# Editing a minibinder against a folate pathway enzyme

The target was 2-amino-4-hydroxy-6-hydroxymethyldihydropteridine pyrophosphokinase from Weeksellaceae: MSQHEATLLLGSNLGDRKINIEVALRRIETEVGVIIEKTDLIITDPVEFDSNNFFCNIAVLIKTQYSPKKLLNLLKTIEREMGRAKDTLIAGGYQDRIIDIDIVLYNGLRFYCKDLEIPHQKHMYERDFSRRLLDALIKHKKQ

The starting design was a minibinder of 63 residues: MIEIYDNLSESVIKKIRENLKDVDYEDGDVYLELFDDDDGKYVRVYVEIDDDGNMKVYKSDDQ

Computed backbone of the complex, before any changes:
């Protein structure tokens, strides 16, 4: 049975953001795989415009036995269950979900289909906070 | 069903099968880049998926 290495990026901008991330990480360890490294949480302002809510973000490195598509489906299930359980009761204009979990890397694979791009283009090439977290993750792995 | 339309090593074919697990026709065609352990090189692969979930696998050119 193969073990795969995946890098995930989590974010929350609604409710108790730190608790939301902690809950998501526990579900990942229970249902998806083993977390082998994680960054510190960072807090990012809703820069410039768009939201009254700041974001908490973290990057994690996991070992998982699941294929890229199964991994995506498991993570989407976590997002839906967490969002439906909490966000439907929270006033604030952003009632869709309280957690985002993105696959950024999966082994050394390039894998592109309709709804899955590995490496994740925006986190790899467009978002400074994501690159800082990914760089921090590499430093933690050395320890 | 997966059909291989180019000469690929068994190690690459095994990786293709592993990485295509749980993929279906709603995902559309798939592009992969995989390391070939037998050749020590990366291989680019294109996968066509039909409505029945049958997959045809081709080596992708660098052009």
């Amino acid at each position: 049975m193969s073990q795969h290495e995946a890098t995930l990026l989590l974010g929350s901008n609604l409710g108790d953001r730190k608790i939301n991330i902690e809950v998501a990480l526990r579900r990942i360890e229970t249902e998806v795989g083993v977390i082998i490294e994680k960054t510190d949480l960072i807090i990012t302002d809703p820069v410039e415009f768009d939201s009254n809510n700041f974001f908490c973000n973290i990057a994690v490195l996991i070992k998982t036995q699941y294929s890229p598509k199964k991994l995506l489906n498991l993570l989407k299930t976590i997002e839906r269950e967490m969002g439906r359980a909490k966000d439907t009761l929270i006033a604030g204009g952003y009632q869709d979900r309280i957690i985002d979990i993105d696959i950024v890397l999966y082994n050394g694979l390039r894998f592109y289909c309709k709804d899955l791009e590995i490496p994740h283009q925006k986190h790899m090439y467009e978002r400074d906070f994501s690159r800082r977290l990914l760089d921090a993750l590499i430093k933690h792995k050395k320890q | 069903m997966i059909e291989i339309y180019d000469n690929l090593s068994e190690s690459v074919i095994k990786k293709i099968r592993e990485n295509l697990k749980d993929v279906d026709y709603e995902d559309g065609d798939v592009y992969l880049e995989l390391f070939d352990d037998d050749d020590g090189k990366y291989v680019r692969v294109y996968v066509e998926i039909d409505d029945d979930g049958n997959m045809k696998v081709y080596k992708s050119d660098d052009q």

Let's begin with the site. The binder's second strand lay alongside a target strand running from L109 to C113, with backbone hydrogen bonds between the two. Next to that, the binder's first helix reached target L109, and the loop after the helix met target S67, K69, K70 and K114.

Every structure and outcome here was computed from a model of the interface, and none was measured. At each step, a script applied a few edits to the binder that was then the running best.

## The second strand and the neighboring loop

Step 1 made D29->E and Y31->F, and predicted affinity stayed about level. Either acid at binder position 29 only grazed target Y112 and C113. The new F31 kept the tyrosine's backbone hydrogen bond and packing with target Y112, which suggests the hydroxyl had contributed little. The starting design remained the running best.

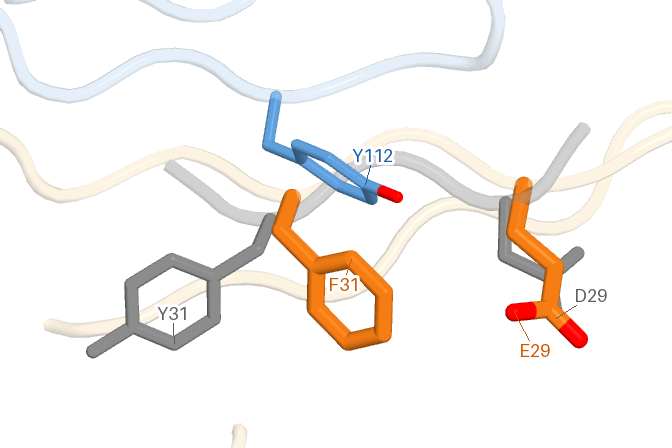
Y31->F and D29->E are shown near target Y112, with old side chains in gray, new ones in orange and target residues in blue. Throughout, dashed lines are the polar contacts of just the one model drawn; the text goes by what most predictions agree on, which may be fewer bonds.

Step 2 paired K21->Y with D27->E, and predicted affinity fell steeply. Binder K21 had made a backbone hydrogen bond to target S67. Binder D27 had formed a salt bridge with target K69, rested against C113 and bonded to the backbone of K114. The variant could not be placed reliably on the target, so we can't say which of these interactions suffered.

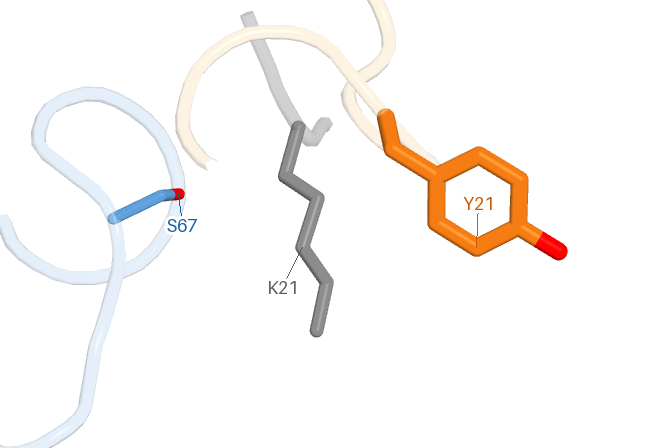
K21->Y is shown beside target S67, with the variant laid onto the earlier design's pose.

In step 3, V23->T, L32->W and L34->V were together computed to be strongly unfavorable. The original side chains had lain against target K69, F111 and L109, respectively. No dependable arrangement emerged for the variant. A polar group, a much larger ring and a shorter side chain could each have disturbed that packing.

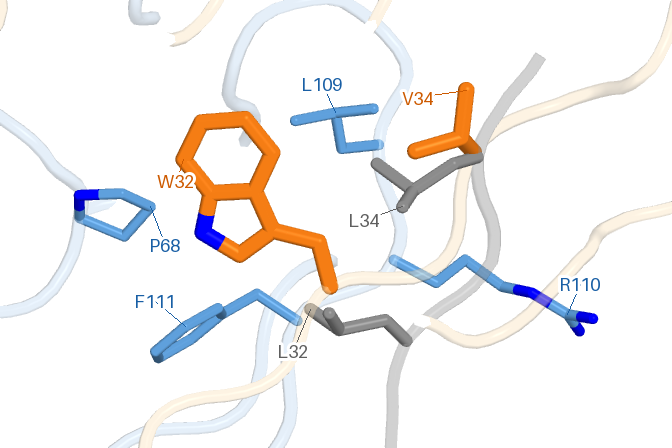
L32->W and L34->V are shown with target P68, L109, R110 and F111.

Step 4 tried N19->V and D22->V, and predicted affinity dropped a long way. Binder N19 had touched target L109, while binder D22 had hydrogen-bonded to target S67 and leaned on K69 and K70. The variant's position was uncertain. Valine is a modest helix former and has no side-chain hydrogen bond to offer, so either edit may have been costly.

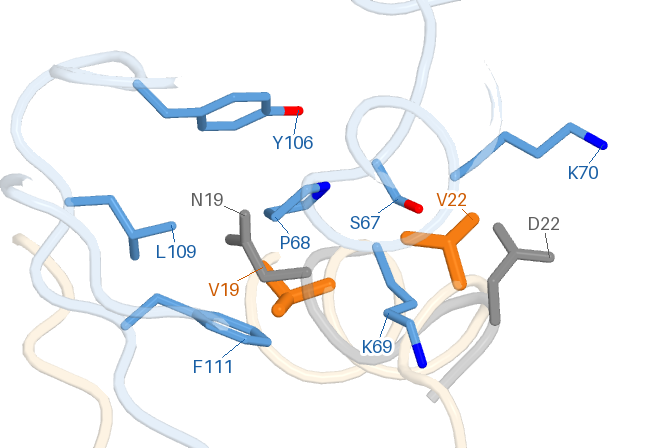
D22->V and N19->V are laid onto the earlier design's pose, among target S67, P68, K69, K70, Y106, L109 and F111.

Step 5, K21->E with D22->N, was computed to be unfavorable. The binder shifted, and both positions gave up their bonds to target S67. Its E21 found no lasting partner, and its N22 made a backbone hydrogen bond to target H4. Binder V23 and E26 picked up target S67, but binder L34 left target L109. The new contacts apparently did not repay the old ones.

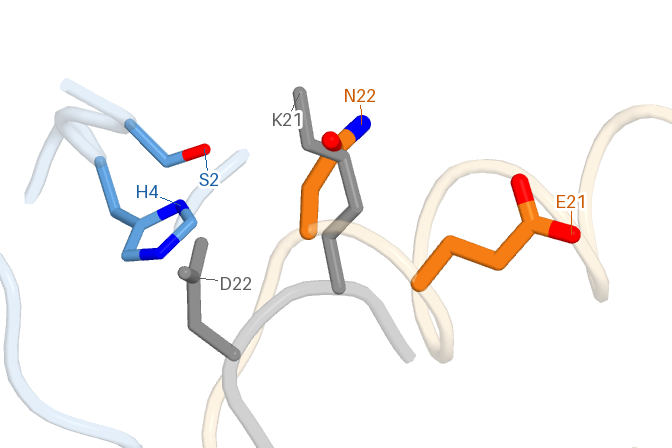
D22->N and K21->E are shown near target S2 and H4, with the old binder laid onto the new pose.

Step 6 combined Y31->I, E33->M and L34->I, with a large fall in predicted affinity. Binder Y31 and E33 had paired with the backbones of target Y112 and R110, the glutamate adding a salt bridge, and binder L34 had touched target L109. With no trustworthy model of the new complex, the cause stayed open. The starting design was still the running best.

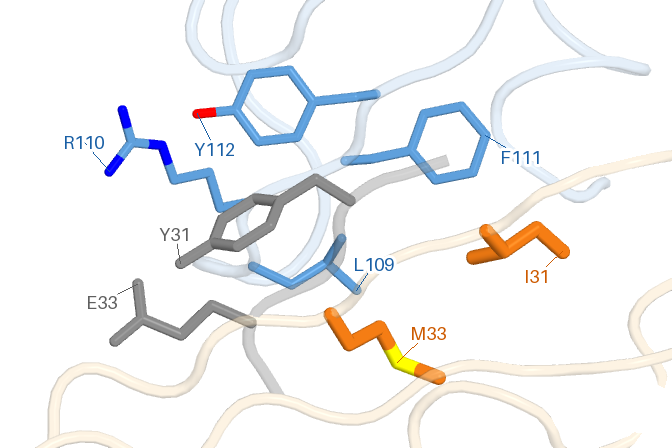
E33->M and Y31->I are shown along target L109, R110, F111 and Y112.

## The first helix and the strand pairing

Step 7 brought N19->L and E33->Q, and predicted affinity rose. Where the asparagine had reached only target L109, the leucine also reached P68. Leucine suits both a helix and such nonpolar neighbors, which makes it a plausible source of the gain, although neither edit was tested alone. Binder Q33 kept the backbone bond and packing with target R110, without the salt bridge. Binder K21 also lost its bond to target S67, and binder L34 its contact with target L109. Both edits were carried forward in a new running best.

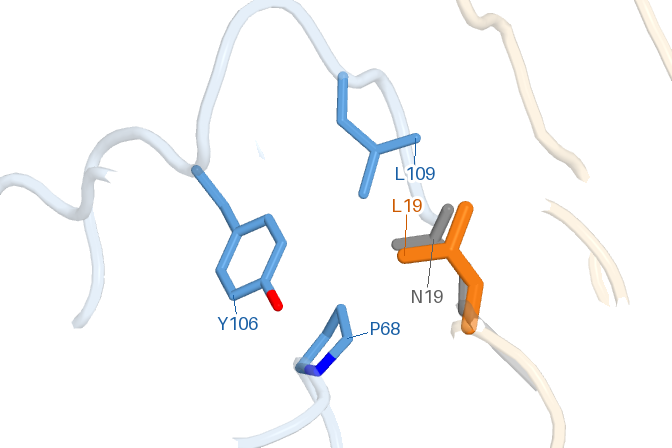
N19->L is shown with target P68, Y106 and L109.

With K15->A and L19->I in step 8, predicted affinity hardly moved. Binder position 15 had no stable contact before or after. The isoleucine kept target P68 and L109 and added F111, which binder V23 now touched too. Notice that extra contacts brought no computed advantage. Neither edit was kept.

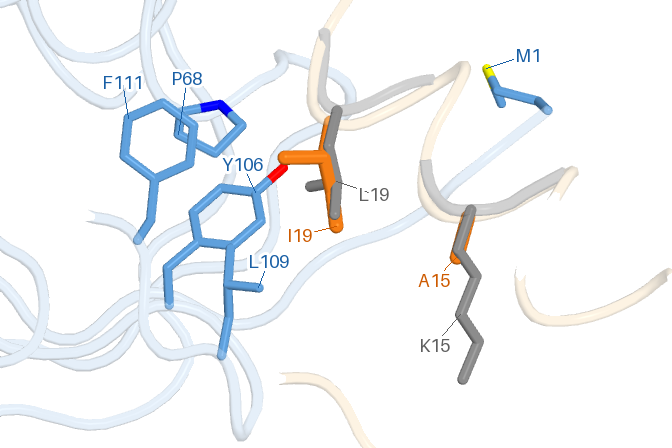
L19->I and K15->A are shown with the target's M1, P68, Y106, L109 and F111.

Step 9 made D27->I, Q33->M and Y42->T, a set computed to be highly unfavorable. Binder I27 held none of the aspartate's contacts with target K69, C113 and K114. Binder M33 lay on target F111 and no longer paired with R110, while position 42 stayed peripheral. The whole binder moved, and its V30 came off target F111. Losing backbone bonds at both ends of the paired stretch may have let it slide.

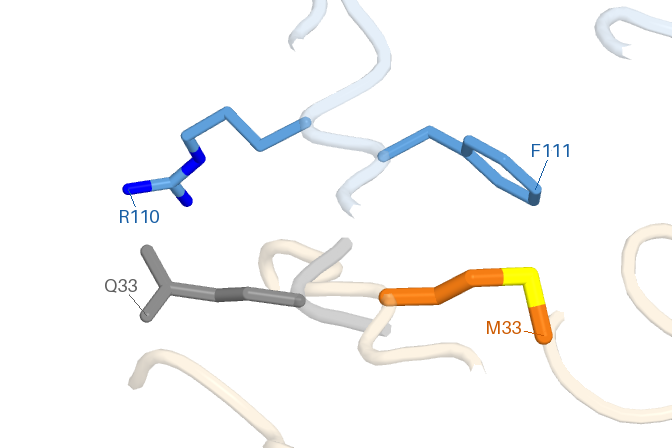
Q33->M is shown by target R110 and F111, with the old binder laid onto the new pose.

Step 10 introduced L32->A and Q33->Y, and predicted affinity fell. The tyrosine preserved the contacts with target R110 and added Y112. The alanine, however, scarcely reached target F111, where the leucine had packed. Binder L19 gained a contact with that ring, but the missing bulk at position 32 seems the likelier explanation.

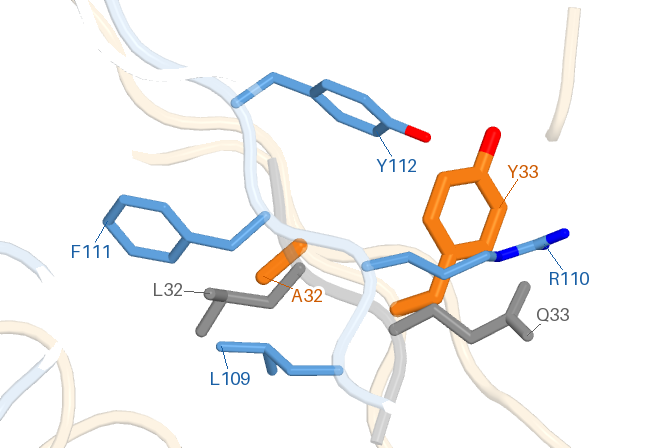
Q33->Y and L32->A are shown against target L109, R110, F111 and Y112.

## Around the target's K69

In step 11, L19->K and D22->G sent predicted affinity sharply down. Binder L19 had sat against target P68 and L109, and binder D22 had bonded to target S67 beside K69 and K70. The variant had no convincing placement. A charge on that nonpolar patch could have been costly, as could a more flexible loop.

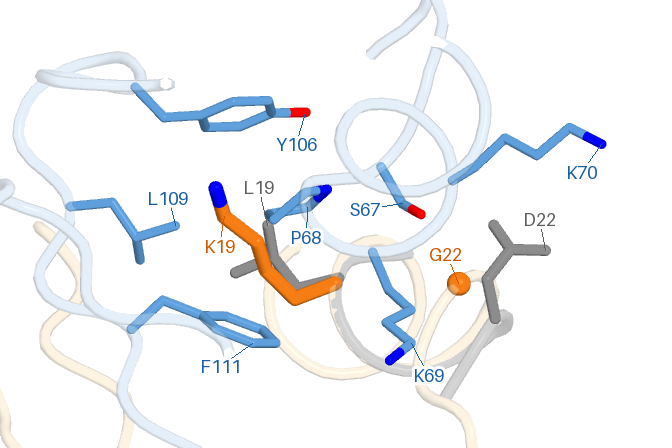
L19->K and D22->G are laid onto the earlier design's pose, with target S67, P68, K69, K70, Y106, L109 and F111.

Step 12, D27->E with Y42->H, was computed to be unfavorable. The glutamate retained the contacts with target K69, C113 and K114, but the longer side chain brought its charge close to target D115. Repulsion is a reasonable reading, since either residue at binder position 42 only brushed target G108. The step 7 design remained the running best.

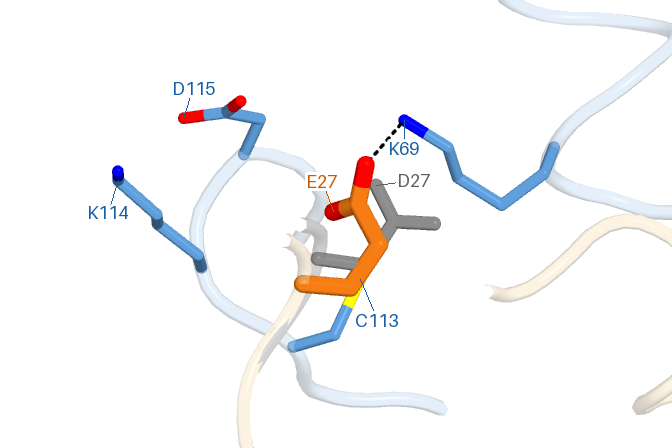
D27->E is shown among target K69, C113, K114 and D115.

Step 13 joined D22->G to Y31->K, and predicted affinity went up. Binder K31 kept the backbone bond and packing with target Y112, as a lysine's long chain can lie along an aromatic ring. The glycine gave up the aspartate's bond to target S67, but binder K21 regained its own, and binder V23 settled against target K69. Perhaps glycine let the loop adjust. Its acceptance here also points to L19->K as the likelier trouble in step 11. This became the running best.

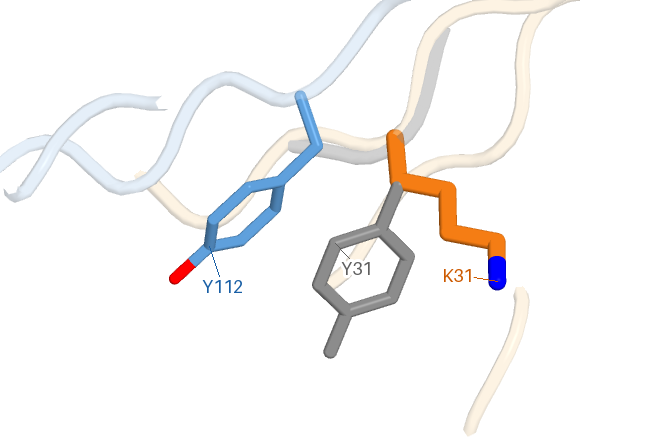
Y31->K is shown beside target Y112.

## The side chains facing the target's F111

Step 14 made V30->A and L32->I, and predicted affinity declined. Binder I32 still lay against target F111, but A30 only skimmed the ring that the valine had packed against. Binder L19 and L20 gained contact with that ring, while binder K21 lost target S67 and binder D27 lost its salt bridge to target K69. Repacking around a smaller side chain may have displaced the loop. The edits were dropped.

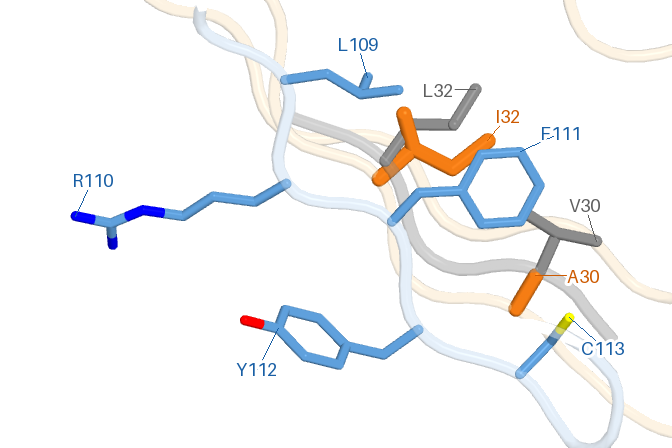
L32->I and V30->A are shown along target L109, R110, F111, Y112 and C113.

Step 15 changed the binder by M1->G, I4->F and L32->M, and was computed to be favorable. Binder positions 1 and 4 made no persistent target contact in either form, and M32 rested on target F111 as the leucine had. The contacts don't explain this gain. Methionine's flexibility or a change within the binder's own fold might have contributed. All three edits entered the running best.

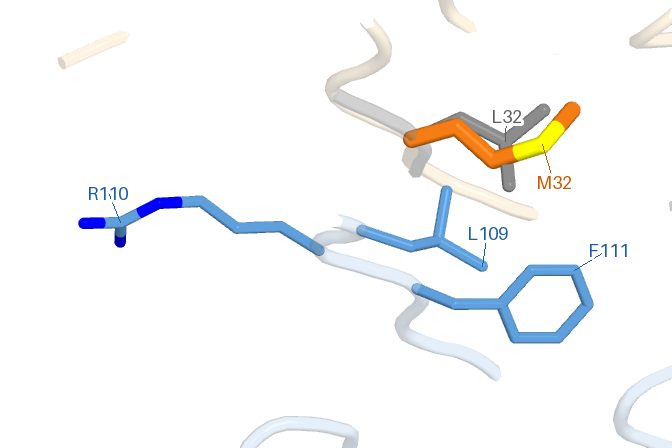
L32->M is shown with target L109, R110 and F111.

Step 16 tried E18->H, K31->D and M32->F, and predicted affinity fell heavily. Where the glutamate had hardly engaged, binder H18 hydrogen-bonded to target H4 and Y106 and lay against H4, Y66 and S67. Binder F32 touched target L109 as well as F111. But binder D31 kept only the backbone bond to target Y112, and binder L19 lost a contact it had with target Y106. Those losses, or aspartate's poor fit to a strand, may have outweighed the additions.

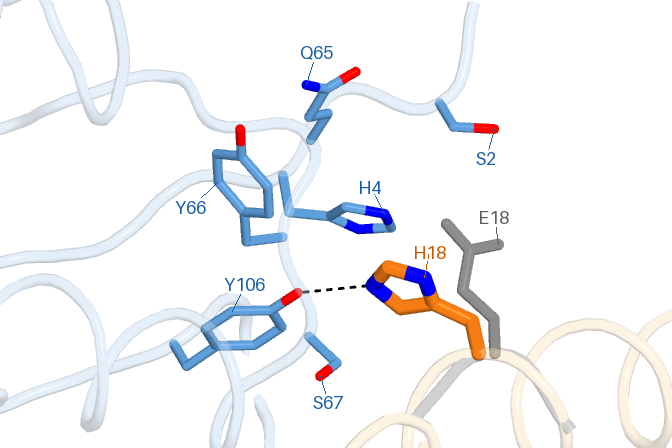
E18->H is shown with target S2, H4, Q65, Y66, S67 and Y106.

## The whole interface

The overall best was the design from step 15: GIEFYDNLSESVIKKIRELLKGVDYEDGDVKMQLFDDDDGKYVRVYVEIDDDGNMKVYKSDDQ

It carried M1->G, I4->F, N19->L, D22->G, Y31->K, L32->M and E33->Q. Its predicted affinity was far above that of the start, and its interface was modelled with confidence.

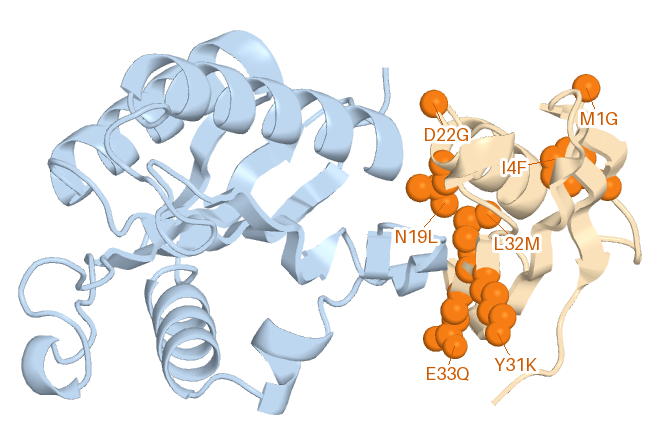
The final complex is shown with the target in pale blue, the binder in pale orange and side chains that differ from the start as orange spheres.

So what did this target want? The predictions favored a binder strand paired through positions 31 and 33 with the backbones of target Y112 and R110. Tyrosine, phenylalanine and lysine at 31 all packed against that target tyrosine, and glutamine served at 33 without a salt bridge.

They also favored nonpolar cover beside that pairing. Valine at binder position 30 and leucine or methionine at 32 met target F111, and leucine or isoleucine at 19 met target P68 and L109. In the loop, they favored the short acid of binder D27 at target K69, with its backbone bonded to K114. Binder K21 and V23 supported it at target S67 and K69, and position 22 could be glycine.

Because the edits came in groups, the cautions are inferences. The predictions went against designs with a charge at binder position 19, a longer acid or a nonpolar residue at 27, alanine at 30 or 32, an aromatic ring at 32, aspartate at 31 or methionine at 33. They favored keeping the strand pairing and its packing intact over collecting new contacts at the edge of the site.